The target is HypC/HupF, a small bacterial chaperone that helps assemble hydrogenases. Its site combines strands bearing basic and hydrophobic side chains with neighboring loops that expose aromatic and acidic ones.

Target sequence: MCLGIPGRVVRMLDGYGGQLALVDVAGEHRKVNVGMLPEETFAEGDWVVIHMGFVVEKTDAAGAQAALEGLELMGRGRPESLGGAP

Starting antibody Fv: VH: EVQLVQSGAEVKKPGESLKISCKGSGWTFFNFFDGWVRQMPGKGLEWMGIINPVNSDTRYSPSFQGQVTISADKSITTAYLQWSSLKASDTAMYYCARVDPQEGYAYWGQGTLVTVSS VL: DIVMTQTPLSSPVTLGQPASISCRSSQSVAGKHGYISLSWLQQRPGQPPRLLIYDLSNRASGVPDRFSGSGAGTDFTLKISRVEAEDVGVYYCMQDQQYPLTFGGGTKVEIK

Co-folded model of the target and the binder:
Amino acid sequence: MCLGIPGRVVRMLDGYGGQLALVDVAGEHRKVNVGMLPEETFAEGDWVVIHMGFVVEKTDAAGAQAALEGLELMGRGRPESLGGAP
Amino acid sequence: EVQLVQSGAEVKKPGESLKISCKGSGWTFFNFFDGWVRQMPGKGLEWMGIINPVNSDTRYSPSFQGQVTISADKSITTAYLQWSSLKASDTAMYYCARVDPQEGYAYWGQGTLVTVSS
Amino acid sequence: DIVMTQTPLSSPVTLGQPASISCRSSQSVAGKHGYISLSWLQQRPGQPPRLLIYDLSNRASGVPDRFSGSGAGTDFTLKISRVEAEDVGVYYCMQDQQYPLTFGGGTKVEIK
Repeated sequence: MCLGIPGRVVRMLDGYGGQLALVDVAGEHRKVNVGMLPEETFAEGDWVVIHMGFVVEKTDAAGAQAALEGLELMGRGRPESLGGAP
Repeated sequence: EVQLVQSGAEVKKPGESLKISCKGSGWTFFNFFDGWVRQMPGKGLEWMGIINPVNSDTRYSPSFQGQVTISADKSITTAYLQWSSLKASDTAMYYCARVDPQEGYAYWGQGTLVTVSS
Repeated sequence: DIVMTQTPLSSPVTLGQPASISCRSSQSVAGKHGYISLSWLQQRPGQPPRLLIYDLSNRASGVPDRFSGSGAGTDFTLKISRVEAEDVGVYYCMQDQQYPLTFGGGTKVEIK
């Protein structure tokens, strides 16, 4: 089972052909490769699940909350990496 | 320790083809973008283009669109820059860079000098 | 294309003194929420480029704290608080806010 860290797209970096997203992860902005989902589009406000520097899933607020809760149940969600529990 | 090792210097004639390489060493996962930068003798840096090796999506500077081909083989952590027909004006140093998603252009190869003369 | 203009073209500096390099973009490189996609590279004589500063003000790994980046709008500055002999080289600003990525023309730092 692969657990991911939820985040919210801030914007796409145009210089990377739509393949690099700026994502808010717990209040910190991270640059994340979206190339594993080439048929998806991403825009400000979209929810994503991140694993090992890649977006592995486009989701919604409920899915992001579920991913966060899954990490907390497994003891993997540190405050600084997740920005705290809901 | 990660390194980018580029193929050796090339001396070519106009009209010849060429493919130069940039191999990642010490890498266990090829998840960075690979970019190419030209530096003509005595001149500054010029961005040529970039490839995302996960899906092979490539983007070129308008100045280099149609002039070169950027490609990658992620199974051997190697990126390539290729000309189908070299011109004397292609004489330059060519750097590869691997773009760290967080830090940007953080990893650079040693450069490949390409000399094109009749 | 975003044109990056550096000044000065050459900056002779006495060892131990500060140096300041300017970069101006032809249009904003600030993203939504204030994110600024500007980097500084150093190229020592005979060497490949080396990343010094990314995203305006963040030092890359292994870069000494005498290097700092700052700016706003279209005006950006790289400062070296105390120039050392190893700082000789050409410094480039670069934007990756939008396609195509572009470099400044470079500023040569040299010891006088």

All structures and binding outcomes here come from computation, with nothing measured. Numbering is sequential along each chain. Binder residues are marked VH or VL, and unmarked residues belong to the target. Each design modifies the parent sequence, the best one so far.

## Design 1

What follows from F to W at VH position 33, with D to E at VL position 96?

Result: Predicted binding is about the same, and the parent sequence stays. The larger ring still rests against Y16, Q19, L20 and N33, and the longer acid still hydrogen bonds to Y16. Both changes preserve the original chemistry.

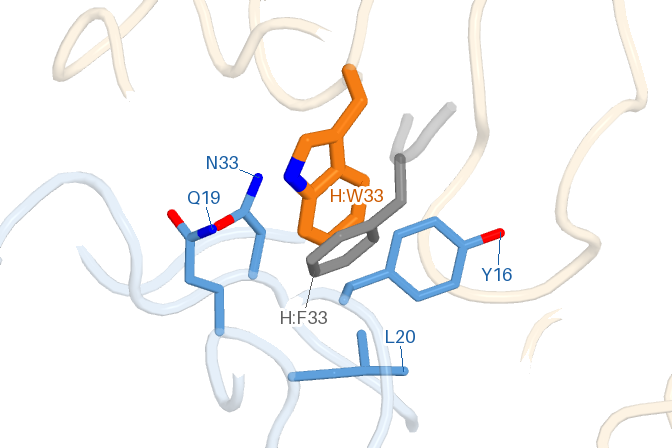
F to W at VH position 33 beside Y16, Q19, L20 and N33, with the old side chain gray, the new orange and the target blue. Here and below, any dashes link polar atoms that lie close in one sampled model; a bond that most other predictions lack is treated as absent in the text.

## Design 2

How about F to Y at VH position 33, with D to L at VL position 96?

Result: The pair is predicted to impair binding and is dropped. No reliable structure emerges. Leucine cannot make the aspartate's hydrogen bond to Y16, and tyrosine adds a hydroxyl to a packed ring, so either could be responsible.

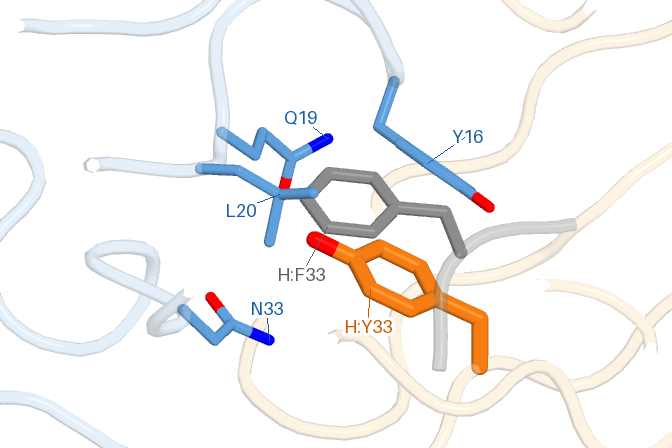
F to Y at VH position 33, near Y16, Q19, L20 and N33.

## Design 3

What if F to Y at VH position 33 accompanies Y to L at VL position 35?

Result: This design is less likely to bind, by the model, and is set aside. Its placement is uncertain. In the parent sequence, VL Y35 lies against R11, L22 and K31 and hydrogen bonds to K31, a bond leucine's side chain cannot supply.

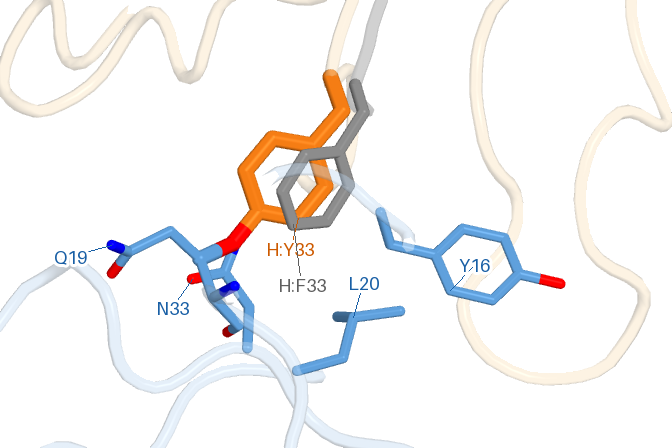
Y16, Q19, L20 and N33 around F to Y at VH position 33.

## Design 4

What do Y to D at VL position 35 and S to Q at VL position 37 do?

Result: They are expected to enhance affinity, and this becomes the parent sequence. VL D35 gives up the tyrosine's packing and only grazes R11. VL Q37 hydrogen bonds to the backbone of D14, where serine bonded to R11, and VL K32 also gains a bond to D14. Better anchoring of this loop may outweigh the lost packing, though neither change is tested alone.

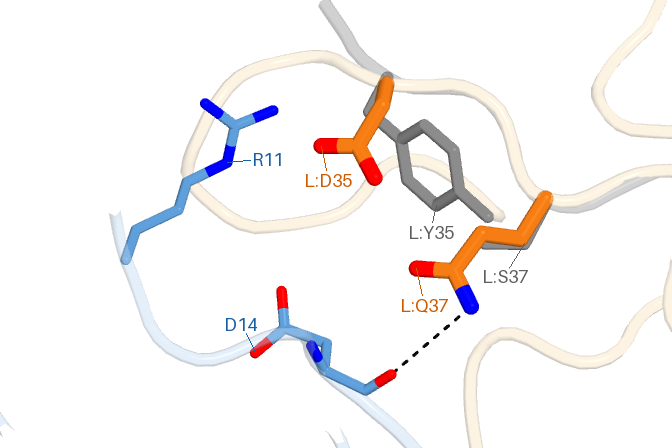
Y to D at VL position 35 and S to Q at VL position 37, with R11 and D14.

## Design 5

How does N to F at VH position 31 fare with L to N at VL position 101?

Result: Expected affinity hardly moves, so neither is kept. VH F31 retains the backbone bond to N33 and the contact with F54, exchanging G53 for M52. VL L101 only brushes Y16, so little seems lost when asparagine makes no lasting contact.

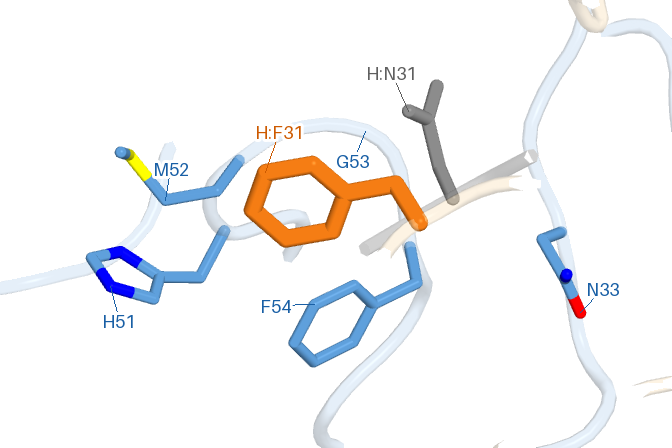
N to F at VH position 31, near N33, M52, G53 and F54.

## Design 6

What comes of Q to I at VH position 102, with D to N at VL position 96?

Result: These changes are predicted to destabilize the complex and are discarded. The binder cannot be placed reliably. Isoleucine lacks the amide that bonds to the backbone of K31, and neutral asparagine may accept a hydrogen bond from Y16 less well than aspartate.

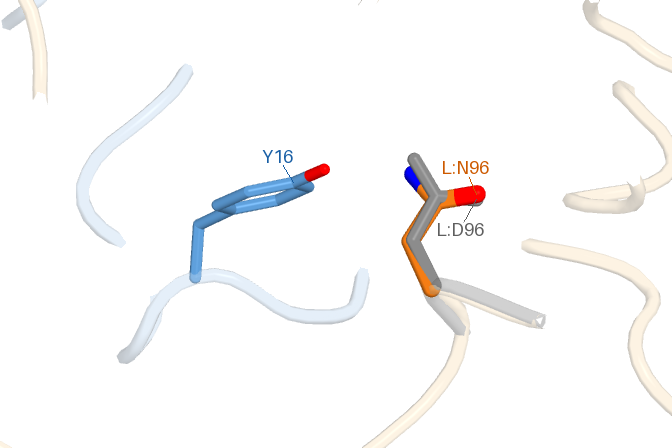
D to N at VL position 96 beside Y16, overlaid on the earlier pose.

## Design 7

What does P to D at VH position 101 do alone?

Result: It is predicted to improve binding and enters the parent sequence. Proline's packing against L20 and K31 gives way to a salt bridge with R30 and a backbone hydrogen bond with K31. The binder shifts, and VL K32 pairs with D14. An acid plausibly suits this basic strand.

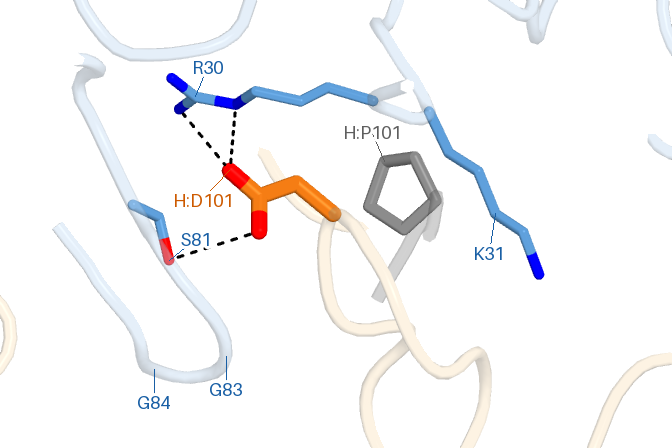
P to D at VH position 101, with R30 and K31.

## Design 8

What about V to W at VH position 54, with H to Y at VL position 33?

Result: The pair is expected to reduce affinity and is not kept. Tryptophan touches M36 and F54 but loses valine's contacts with N33 and G35, while either VL ring meets R11. The binder moves, breaking the R30 salt bridge, perhaps because tryptophan is too bulky here.

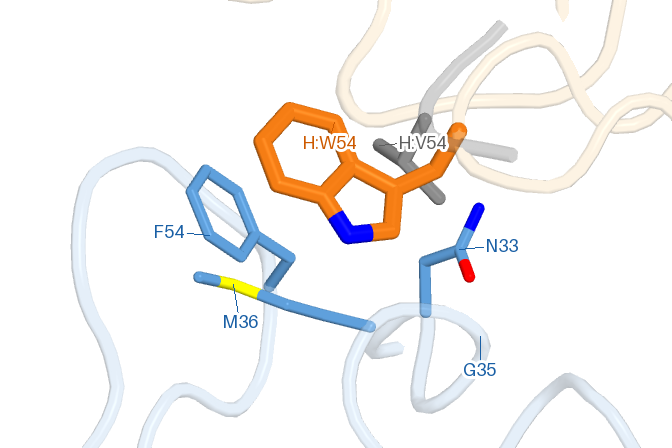
V to W at VH position 54, among N33, G35, M36 and F54.

## Design 9

How does T to V at VH position 28 turn out?

Result: The design is about as likely to bind, by the model, and the parent sequence stands. Threonine has no stable contact, whereas valine's backbone bonds to G84. Meanwhile VH W27 leaves A85, suggesting an even trade along the target's tail.

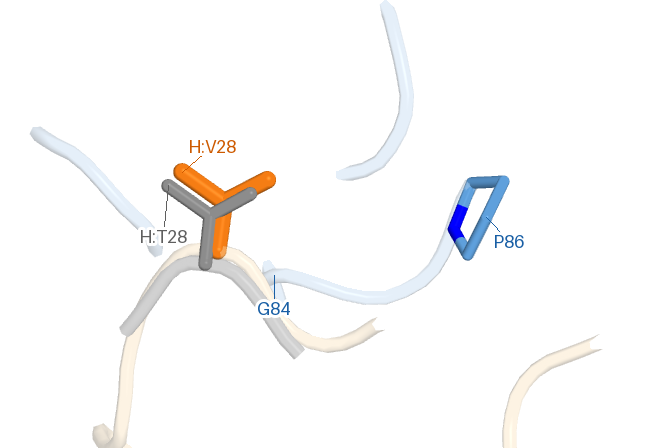
T to V at VH position 28, near G84 and P86.

## Design 10

What happens with D to L at VH position 101 and Q to S at VL position 37?

Result: They are predicted to impair binding severely, and both are dropped. Leucine settles against V32 in a shifted pose, without the R30 salt bridge or the K31 backbone bond. The shorter serine loses glutamine's bond to D14. Both losses may contribute.

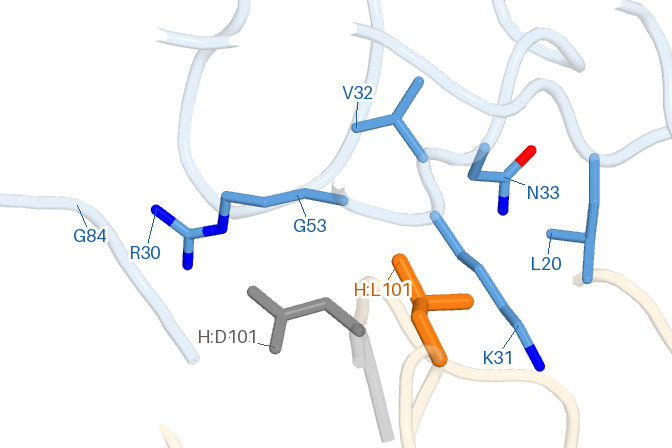
D to L at VH position 101, with R30, K31 and V32.

## Design 11

What follows from G to D at VL position 31, with Q to K at VL position 97?

Result: Predicted stability is essentially level, leaving the parent sequence in place. VL D31 gains a salt bridge with R11, but VL K97 loses the backbone bond to G15, and VL K32 loses its salt bridge with D14. Gain and losses appear to cancel.

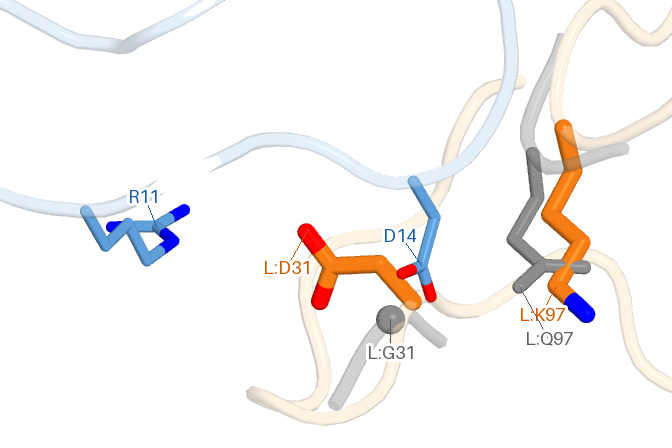
G to D at VL position 31 and Q to K at VL position 97, beside R11 and D14.

## Design 12

How about N to L at VH position 52, with D to F at VL position 96?

Result: By the model, this design is far less likely to bind, and it is discarded. It yields no dependable structure. Hydrophobic side chains cannot reproduce the hydrogen bonds from VH N52 to Q19 and N33 or from VL D96 to Y16, which probably matters.

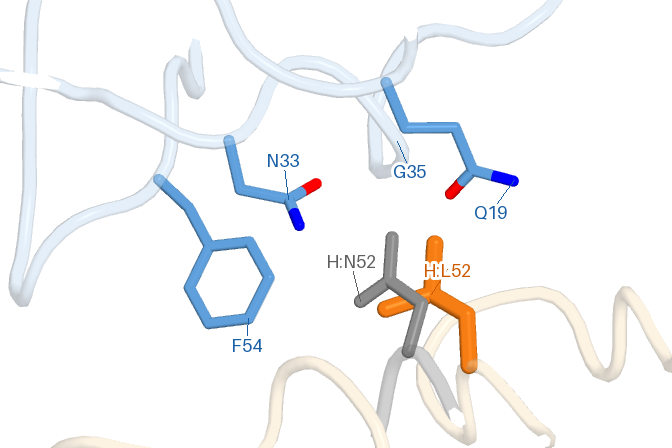
N to L at VH position 52, near Q19, N33, G35 and F54.

## Design 13

What if F to Y at VH position 32 accompanies D to V at VL position 96?

Result: The pair is predicted to destabilize the complex greatly and is rejected. Either VH ring makes only glancing contact. Valine still touches Y16, but bonds through its backbone. The binder shifts and loses salt bridges to R30 and D14, so the damage may spread beyond the changed positions.

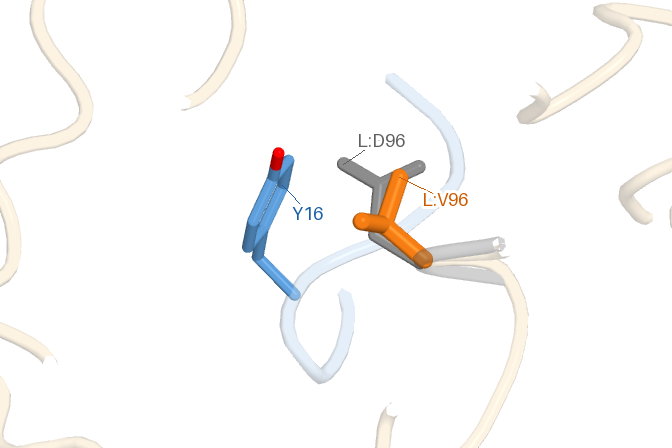
D to V at VL position 96, beside Y16.

## Design 14

What do D to P at VH position 101 and Y to H at VL position 99 do?

Result: Together they are predicted to stabilize the complex, giving a new parent sequence. Proline returns to L20, surrendering the R30 salt bridge. Where tyrosine lay against Y16, histidine rests on D14 and bonds to it through its backbone. In the shifted pose, VH R59 bonds to G17. This design differs from the lower-ranked design 4 only by VL H99, which points to histidine as the source of the gain.

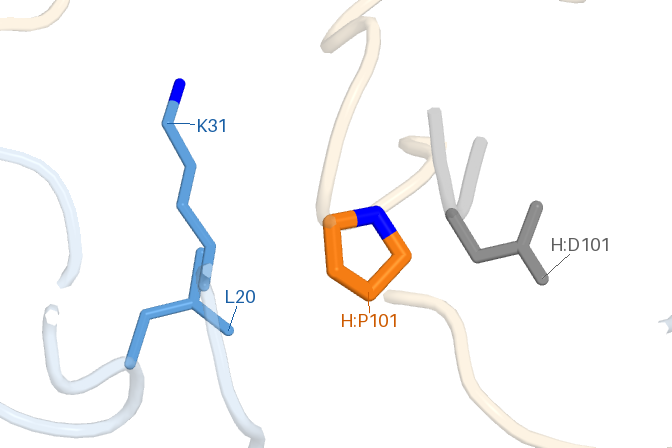
D to P at VH position 101, with L20 and K31.

## Design 15

What does H to F at VL position 99 do alone?

Result: It is expected to reduce affinity sharply, so histidine stays. Phenylalanine leaves D14 for Y16, and VH R59 loses G17. Tyrosine also lay against Y16, suggesting that the smaller, polar histidine supports an arrangement neither larger ring does.

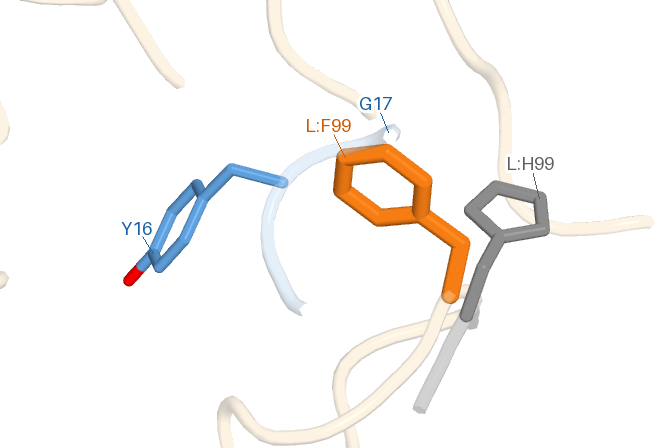
H to F at VL position 99, near Y16 and G17.

## Design 16

How does N to L at VH position 52 fare with Q to L at VL position 37?

Result: The changes are predicted to impair binding and are dropped. VH L52 touches Q19 but loses the hydrogen bonds to Q19 and N33. VL L37, like the glutamine, only skims the target, making the VH change the likelier cause.

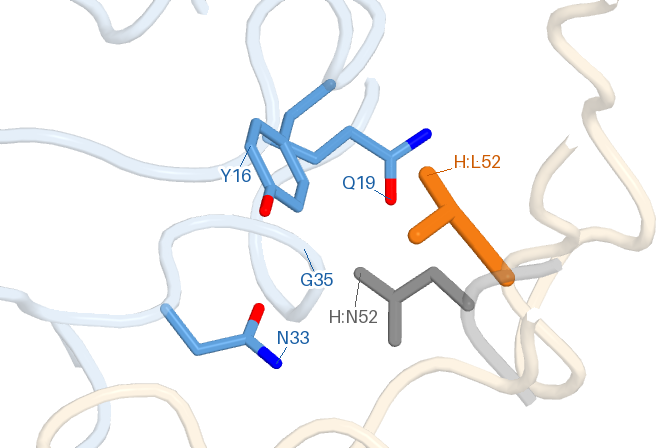
N to L at VH position 52, among Y16, Q19, N33 and G35.

## Design 17

What comes of F to Y at both VH positions 30 and 33?

Result: This design is much less likely to bind, by the model, and is set aside. VH Y30 loses a faint contact with F54. VH Y33 keeps its packing and adds a bond to the backbone of Q19, while VH P101 leaves L20. These contacts do not readily explain so large a drop.

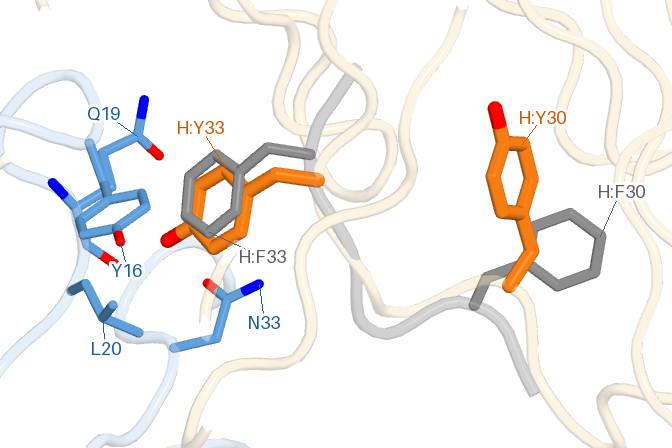
F to Y at VH positions 30 and 33, with Y16, Q19, L20 and N33.

## Design 18

What about G to D at VL position 31, with Q to S at VL position 37?

Result: They are expected to reduce affinity greatly, and the parent sequence stays. VL D31 again pairs with R11, while serine loses glutamine's light contact with R11 and L13, and VL L101 leaves G15. Designs 10 and 11 cast suspicion on the serine, though such small contact losses leave the size unexplained.

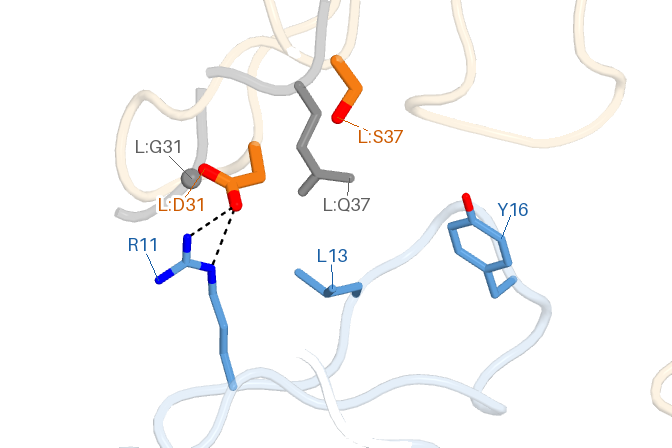
G to D at VL position 31 and Q to S at VL position 37, near R11, L13 and Y16.

## What the predictions favor

Design 14 is the best overall and is far more likely to bind than the start, by the model. It carries Y to D at position 35, S to Q at position 37 and Y to H at position 99, all in VL.

Final sequence: VH: EVQLVQSGAEVKKPGESLKISCKGSGWTFFNFFDGWVRQMPGKGLEWMGIINPVNSDTRYSPSFQGQVTISADKSITTAYLQWSSLKASDTAMYYCARVDPQEGYAYWGQGTLVTVSS VL: DIVMTQTPLSSPVTLGQPASISCRSSQSVAGKHGDIQLSWLQQRPGQPPRLLIYDLSNRASGVPDRFSGSGAGTDFTLKISRVEAEDVGVYYCMQDQQHPLTFGGGTKVEIK

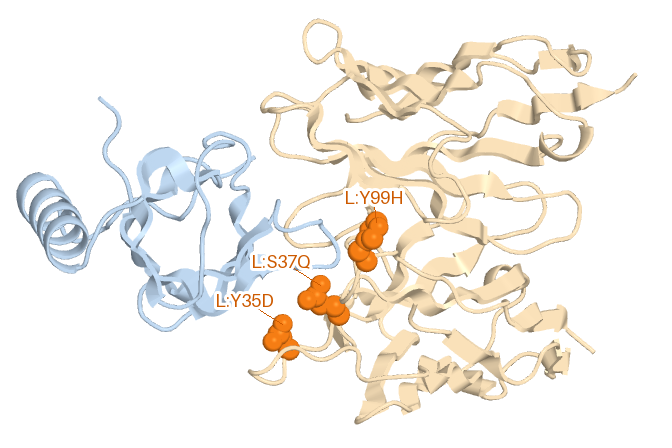
The final complex, with the target pale blue, the binder pale orange and side chains that differ from the start as orange spheres.

The predictions favor polar partners for the loop from D14 to Q19: an acid at VL 96 for Y16, histidine at VL 99 for D14, and asparagine at VH 52 for Q19 and nearby N33. They also favor glutamine at VL 37, despite its faint final contacts. Charges are matched, with VL D35 meeting R11 in the final complex, VL D55 meeting K31 and VL K32 meeting E44.

For packing, they favor phenylalanine or tryptophan at VH 33 against Q19 and L20, and compact valine at VH 54 against M36 and F54. VH 101 can use proline against L20 or aspartate against R30, though aspartate is untested alongside VL H99.

The predictions argue most directly against phenylalanine at VL 99. On the less certain evidence of paired changes, they also disfavor uncharged residues at VL 96, leucine at VH 52, tyrosine at VH 33, tryptophan at VH 54 and serine at VL 37.